Mutating a minibinder against a type III effector

The target was a type III effector from Gammaproteobacteria, possibly a single domain of the full protein. Its binding site combined short strands and exposed loops with a neighbouring patch of helical residues, several of them aromatic.

Target sequence: MEALIHRLKTSPESIAFEKVIETINKHYDFSPAAFTNGLGNETLTNAIGTNEGSCRIFSFAKTHELSEAETLACFGNYYRIDVLQNPDNVDHMNIRNFMKYGWMSINFSTDPLMTKSA

Starting binder: SFSEEAIRATLAFFFATAPAMIREKLEERRRRGGGPDAEAEMRELLAAIVEQFFQLVETLRSGKPDDDV

In silico complex, binder last:
């Protein structure tokens, strides 16, 4: 885990989404949760059991107090390619909303990540 | 497919967030120093809430989860 967080700070463009999810699943148990992302007219409500990659990453990043940039890096090519290279598309709205509104607009119904017992 | 409990919890959470959405809009207006079209802005927010509700219901009804992100 510490190695991933170090790479997020030093080499964020090298981060693969799949490696982030693997690391989260290694250290946490996951319980699906609903969460909102965005403000006002653009608020996105994510149903329990949907967008579970976003659910994991936002909870993980909040727990470890990652910056908005470090959090976006966790999405890997979903962020760097799908979103950044296609600004007029409407896919991956959780990433696009987070770019616009940041941490103030992320609200979870329950905490989806629980530290595994030793 | 989504369980009945997951559907109920999702909808309950959605309706619990509407007051927060309204408060945030009012706070945003206050930061701007208000504005001439308060009623129009609130009508637009309400329309967005209703649209979100029907999109959420369709997701839950169809049992087709979105992409991973």
């Amino acid at each position: 885990m510490e190695a991933l967080i170090h790479r997020l700070k030093t080499s964020p463009e090298s981060i693969a989404f799949e490696k982030v999810i693997e690391t989260i699943n290694k250290h946490y148990d996951f319980s699906p949760a609903a969460f909102t992302n965005g403000l006002g007219n653009e608020t996105l409500t994510n149903a329990i059991g949907t967008n579970e990659g976003s659910c994991r990453i936002f909870s993980f990043a909040k727990t470890h107090e990652l910056s908005e940039a470090e959090t976006l890096a966790c999405f890997g090519n979903y962020y760097r390619i799908d979103v950044l290279q296609n600004p007029d598309n409407v896919d991956h709205m959780n990433i696009r909303n987070f770019m616009k509104y940041g941490w103030m607009s992320i609200n979870f119904s329950t905490d989806p990540l629980m530290t595994k017992s030793a | 497919s989504f369980s009945e409990e997951a559907i109920r919890a999702t909808l309950a959470f959605f309706f619990a967030t509407a007051p927060a959405m309204i408060r945030e809009k009012l706070e945003e207006r206050r930061r701007r120093g208000g504005g001439p079209d308060a009623e129009a802005e609130m009508r637009e927010l309400l329309a967005a809430i209703v649209e979100q509700f029907f999109q959420l219901v369709e997701t839950l009804r169809s049992g087709k989860p979105d992409d991973d992100v």

The binder had 69 residues, forming two helices and a C-terminal tail. Each round mutated the template, meaning the best design so far, and was compared with it. All structures and binding effects described here were computed, and none was measured.

Round 1 made V69I at the tip of the tail, where valine packed against target F17, G53, F75, Y78 and H92. The variant scored level with the template and was not kept. Isoleucine retained those neighbours and added a backbone hydrogen bond to target H92, while binder P65 settled against target T50. This largely aromatic pocket seemed to accept either branched hydrophobic residue.

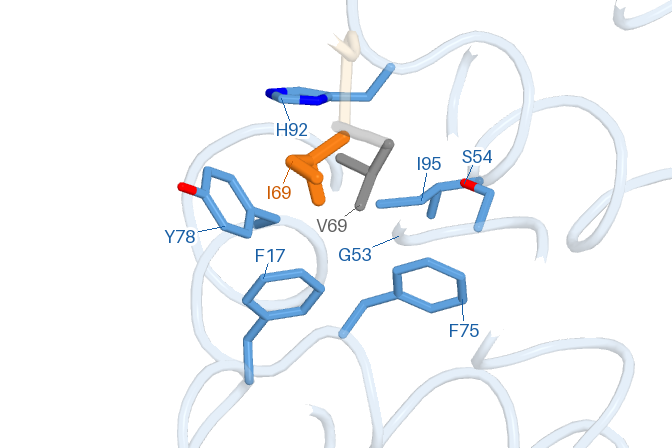
V69I beside target F17, F75, Y78 and H92, with the old side chain gray, the new one orange and target residues blue. Dashes in these pictures mark polar contacts in a single prediction; only those that persist from model to model count as bonds in the text.

In round 2, P65N replaced a tail proline that only grazed target G49. It scored far below the template, and no reliable binding pose emerged. Proline restricts the backbone, so it may have held the tail in a shape suited to the target.

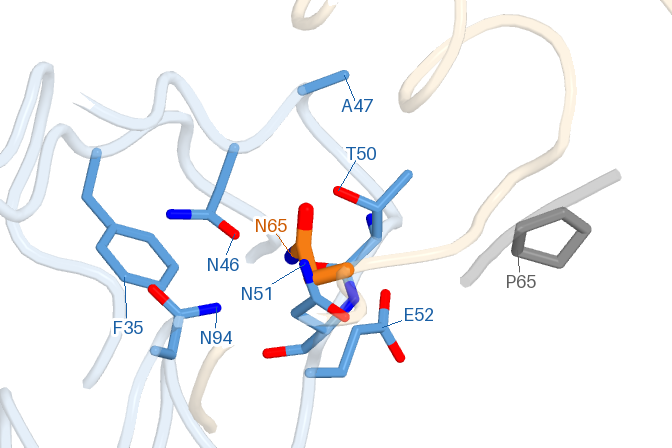
P65N overlaid on the earlier design's pose, near target T50, N51 and E52.

Round 3 combined E44R/P65A. E44, in the second helix, brushed target N41, and P65 brushed target G49. The pair scored below the template and could not be placed with confidence. A looser tail again fitted the result, although the charge reversal at position 44 could also have contributed.

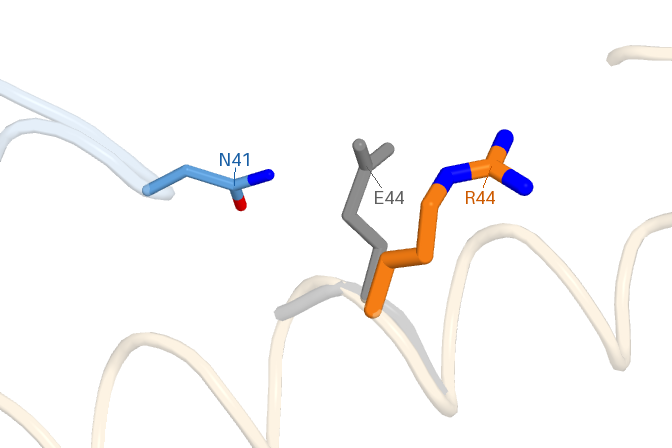
E44R overlaid on the earlier design's pose, beside target N41.

A9H/L60D, in round 4, changed one residue in each helix, both in faint contact with the target, A9 at I48 and L60 at A47. This variant scored below the template, with its pose left uncertain. A bulky histidine or a charged aspartate may have been awkward beside these nonpolar target residues.

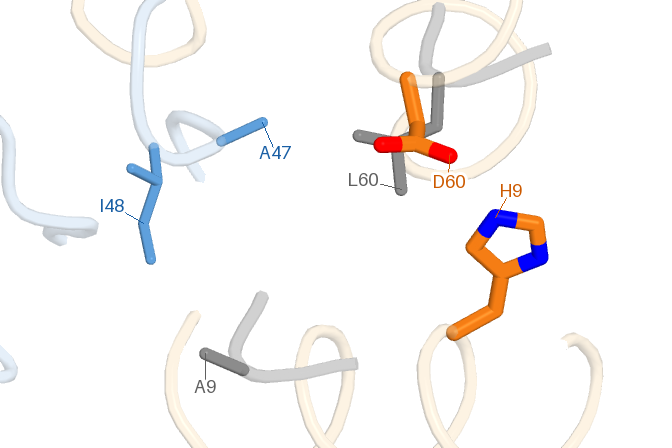
A9H/L60D overlaid on the earlier design's pose, near target A47 and I48.

Round 5 tried L26R at a first-helix position with no lasting target contact. It scored far above the template and took its place. Arginine made no steady contact either, and the only addition was binder M21 packing on target G40. The contacts hardly explained so large a gain, which may have arisen within the binder's own fold.

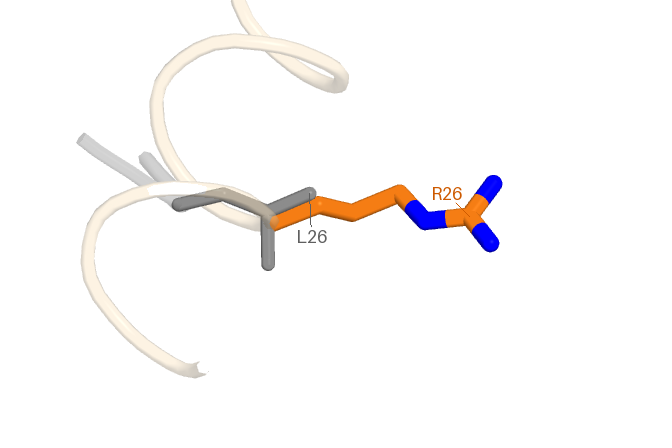
L26R, with the previous binder overlaid on the variant's pose and no target residue near enough to draw.

Round 6 made L45M/Q52H in the second helix. L45 rested on target G40, while Q52 packed on target T43 and hydrogen-bonded to the backbone of target G40, N41 and T43. The variant scored far below the template and had no dependable pose. A histidine ring probably could not reproduce the bonds of glutamine's flexible amide, though the methionine may have shared the blame.

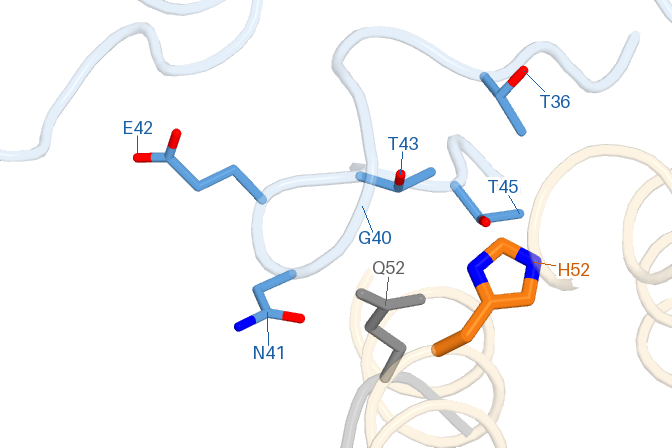
Q52H overlaid on the earlier design's pose, near target G40, N41 and T43.

Round 7 paired R29L/V69I. R29, in the first helix, had no steady target contact, and V69 sat in the aromatic pocket. Scoring above the template, the pair was carried forward. L29 stayed off the interface, but the tail shifted: I69 took over backbone hydrogen bonds to target E52 and G53 from binder D68, which now packed on target H92 and bonded to its backbone. Since V69I alone had been neutral on the starting design, the gain may have come from R29L or from the combination.

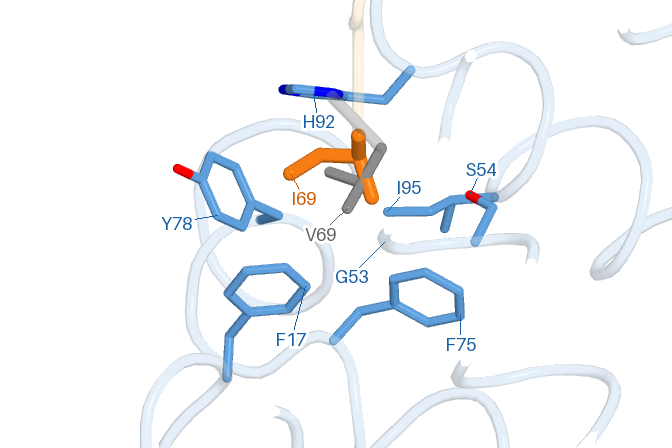
V69I among target F17, G53, F75, Y78 and H92.

L56Y, in round 8, altered a second-helix leucine that packed on target A47. It scored far below the template, and the complex lost any well-defined pose. The larger, rigid tyrosine probably did not fit where the helix lay against that small side chain.

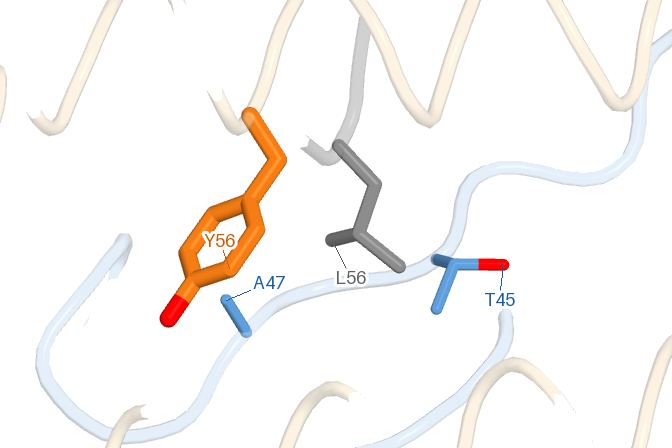
L56Y beside target T45 and A47.

Round 9 introduced F14H in the first helix, where phenylalanine lay against target T45. The variant scored below the template. Histidine still packed there and added a hydrogen bond, and binder Q52 gained contacts with target L44 and T45. However, binder M21 lost target G40, and binder A48 and Q52 lost target N41. The new bond apparently did not make up for a less hydrophobic ring and a weaker hold on that loop.

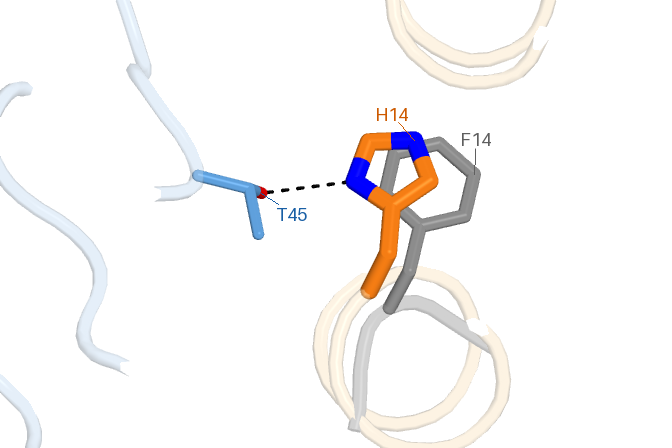
F14H beside target T45.

In round 10, P19A/E44S changed a first-helix proline with no steady target contact and the glutamate that skimmed target N41. This design scored above the template and succeeded it. S44 hydrogen-bonded to target N41, A19 remained clear of the target, and binder T17 now packed on target T36. Removing a proline may have regularized the helix, and the serine bond may have helped, but the two effects were not separated.

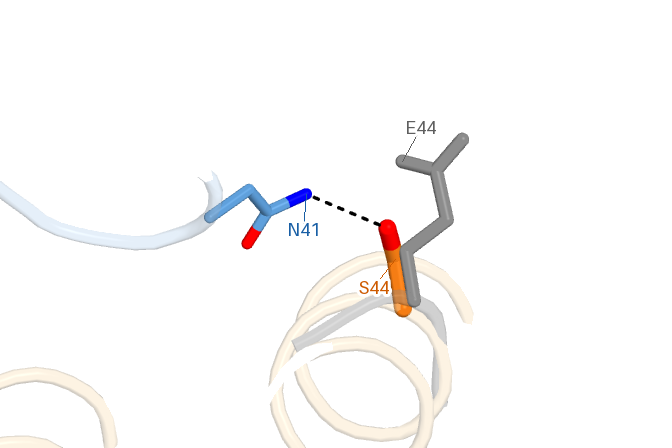
E44S beside target N41.

Round 11 tested T17Y/S44H, replacing the threonine on target T36 and the serine bonded to target N41. The result scored far below the template. Y17 kept target T36 and reached target T43 with a hydrogen bond, and binder L56 gained target T45. Meanwhile H44 made no steady contact, binder M21 lost target G40 and T43, and binder L45 lost target G40. The larger side chains may have pushed this loop away from the helices.

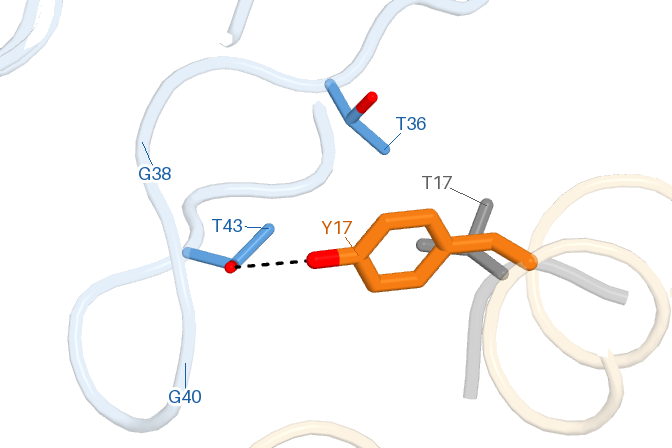
T17Y near target T36, G40 and T43.

Round 12 restored two starting residues with S44E/I69V. S44 bonded to target N41, while I69 packed on target F17, F75 and Y78 and made backbone bonds with target S54. The variant scored about even with the template, which stayed. E44 only grazed target N41, V69 filled the pocket, and binder D68 let go of target H92. This hinted that P19A and R29L mattered more than the mutations that had accompanied them.

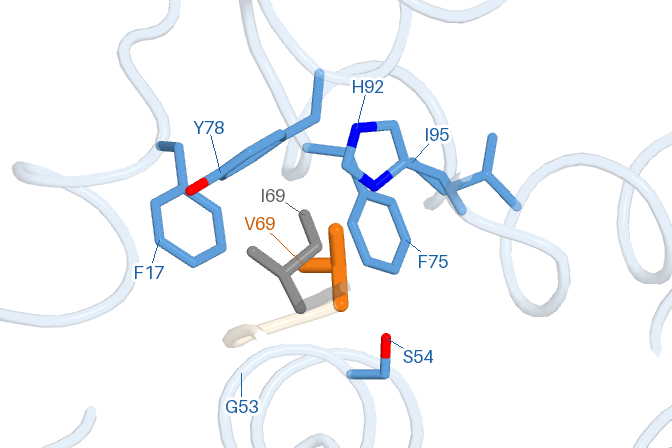
I69V among target F17, F75, Y78 and H92.

S44V/D68S, in round 13, changed the serine bonded to target N41 and the tail aspartate that engaged target H92. It scored neither clearly above nor below the template and was set aside. V44 merely brushed target N41, and S68 brushed target N51. Both hydrogen bonds therefore looked dispensable, perhaps because water could readily replace them.

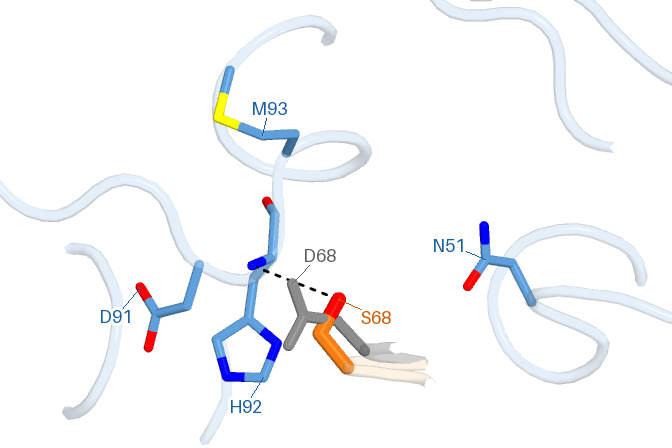
D68S near target N51, D91, H92 and M93.

Round 14 made F14L/D67A. F14 packed on target T45, and D67, in the tail, hydrogen-bonded to the backbone of target N51. The pair scored far below the template and yielded no trustworthy pose. Losing either the broad aromatic face or the tail's bond could have been responsible.

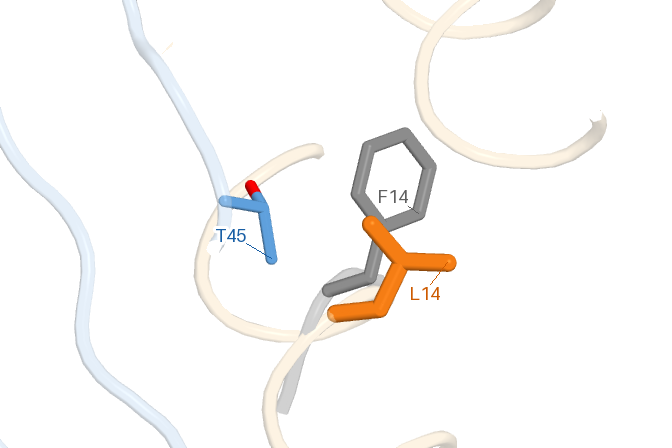
F14L beside target T45.

In round 15, D66T changed a tail residue that lacked any steady target contact. The variant scored on a par with the template and was not adopted. Threonine also stayed clear of the target, so the charge there seemed to matter little.

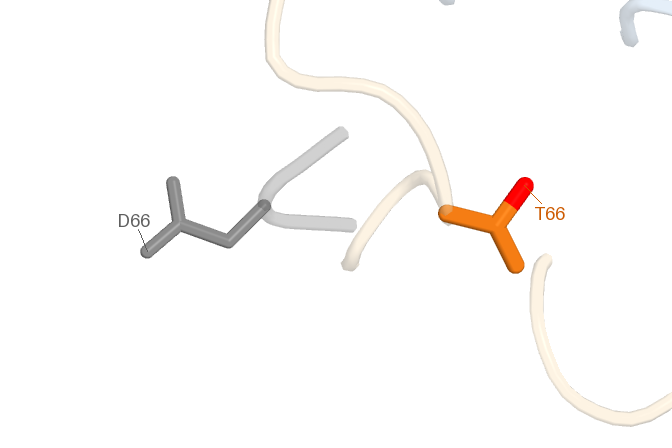
D66T, with the previous binder overlaid on the variant's pose and no target residue near enough to draw.

Round 16 combined D67A/I69V, changing the aspartate bonded to target N51 and the isoleucine in the pocket. It scored much the same as the template, which was retained. A67 scarcely reached target N51, V69 occupied the pocket, and binder D68 traded target H92 for backbone bonds with target G53 and S54. Because D67A was tolerated here, F14L became the likelier cause of the drop in round 14.

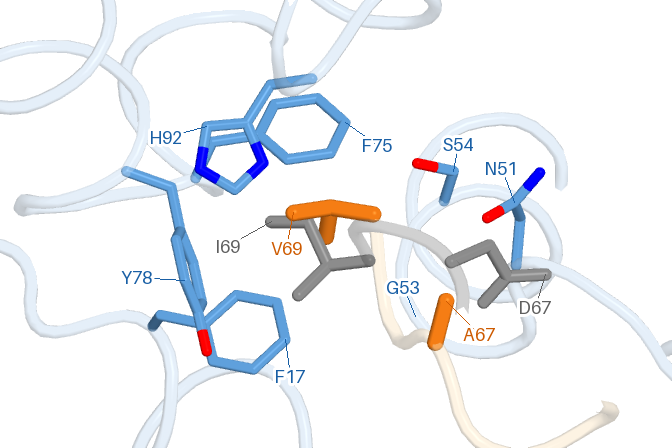
D67A/I69V near target N51, F17, F75, Y78 and H92.

Round 17 made T10E/F13I in the first helix. T10 packed on target A47 and hydrogen-bonded to the backbone of target I48, while F13 spread across target A34, F35, T36, F108 and S109. The variant scored far below the template, with no convincing pose. Glutamate may have been too long and charged for the threonine's place, or isoleucine too small to cover that patch.

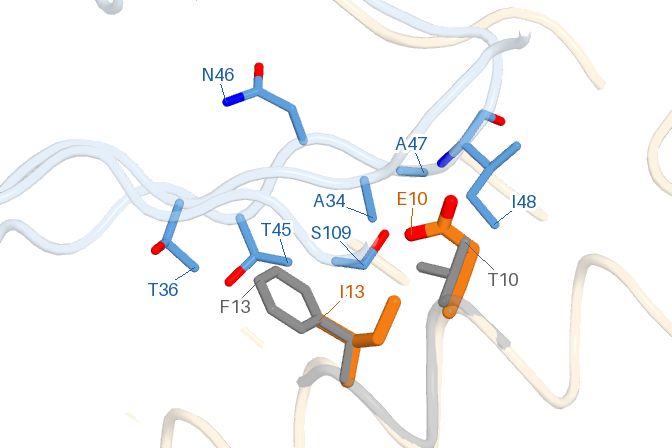
T10E/F13I overlaid on the earlier design's pose, near target A34, T36, A47, I48 and S109.

F14Y/T17V, in round 18, changed the first-helix residues lying on target T45 and T36, respectively. It scored below the template. Both new side chains kept the same partners, so the contacts did not explain the loss. An unwelcome tyrosine hydroxyl would have agreed with the other results at position 14, but T17V could not be excluded.

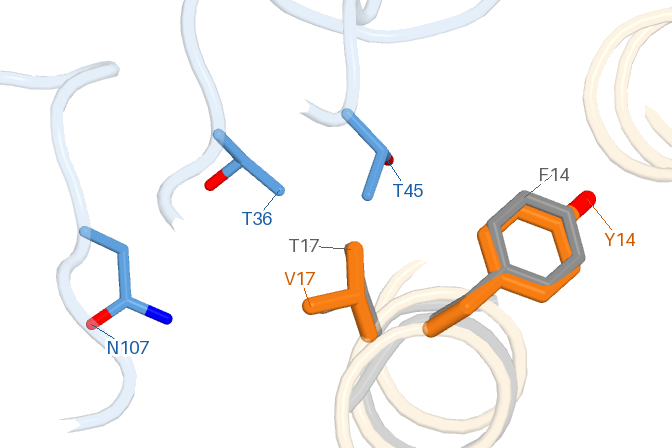
F14Y/T17V near target T36, T45 and N107.

The best design was the template from round 10, carrying P19A/L26R/R29L/E44S/V69I. It scored far above the starting binder and had a confidently predicted interface.

Final binder: SFSEEAIRATLAFFFATAAAMIREKREELRRRGGGPDAEAEMRSLLAAIVEQFFQLVETLRSGKPDDDI

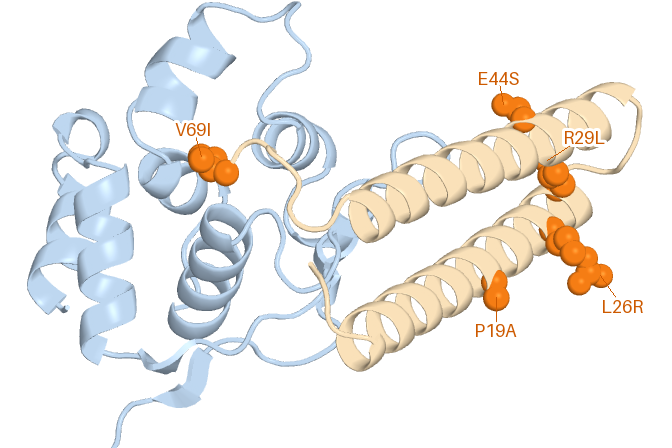
The final complex, with the target pale blue, the binder pale orange and side chains that differ from the start shown as orange spheres.

The predictions favored a first helix with phenylalanine at 13 over the target's A34 to T36 and F108 patch, phenylalanine at 14 on target T45, and compact threonines at 10 and 17. On the second helix they favored glutamine at 52, bonding to the target backbone at N41 and T43, and leucine at 56 on target A47, with binder M21 and L45 covering target G40. The evidence was firmest for F14 and L56, since the others were changed only in pairs or not at all. In the tail, they favored proline at 65 and either valine or isoleucine at 69 in the aromatic pocket, while positions 66 to 68, like 44, accepted some substitutions.

The changes to avoid were added bulk at 56 and probably 17, a polar or smaller replacement for F14, and loss of P65. An extra hydrogen bond was no guarantee of better predicted binding. Every improving round included a mutation away from the interface, most clearly L26R, suggesting that the predictions favored preserving the central contacts while refining the helix that presented them.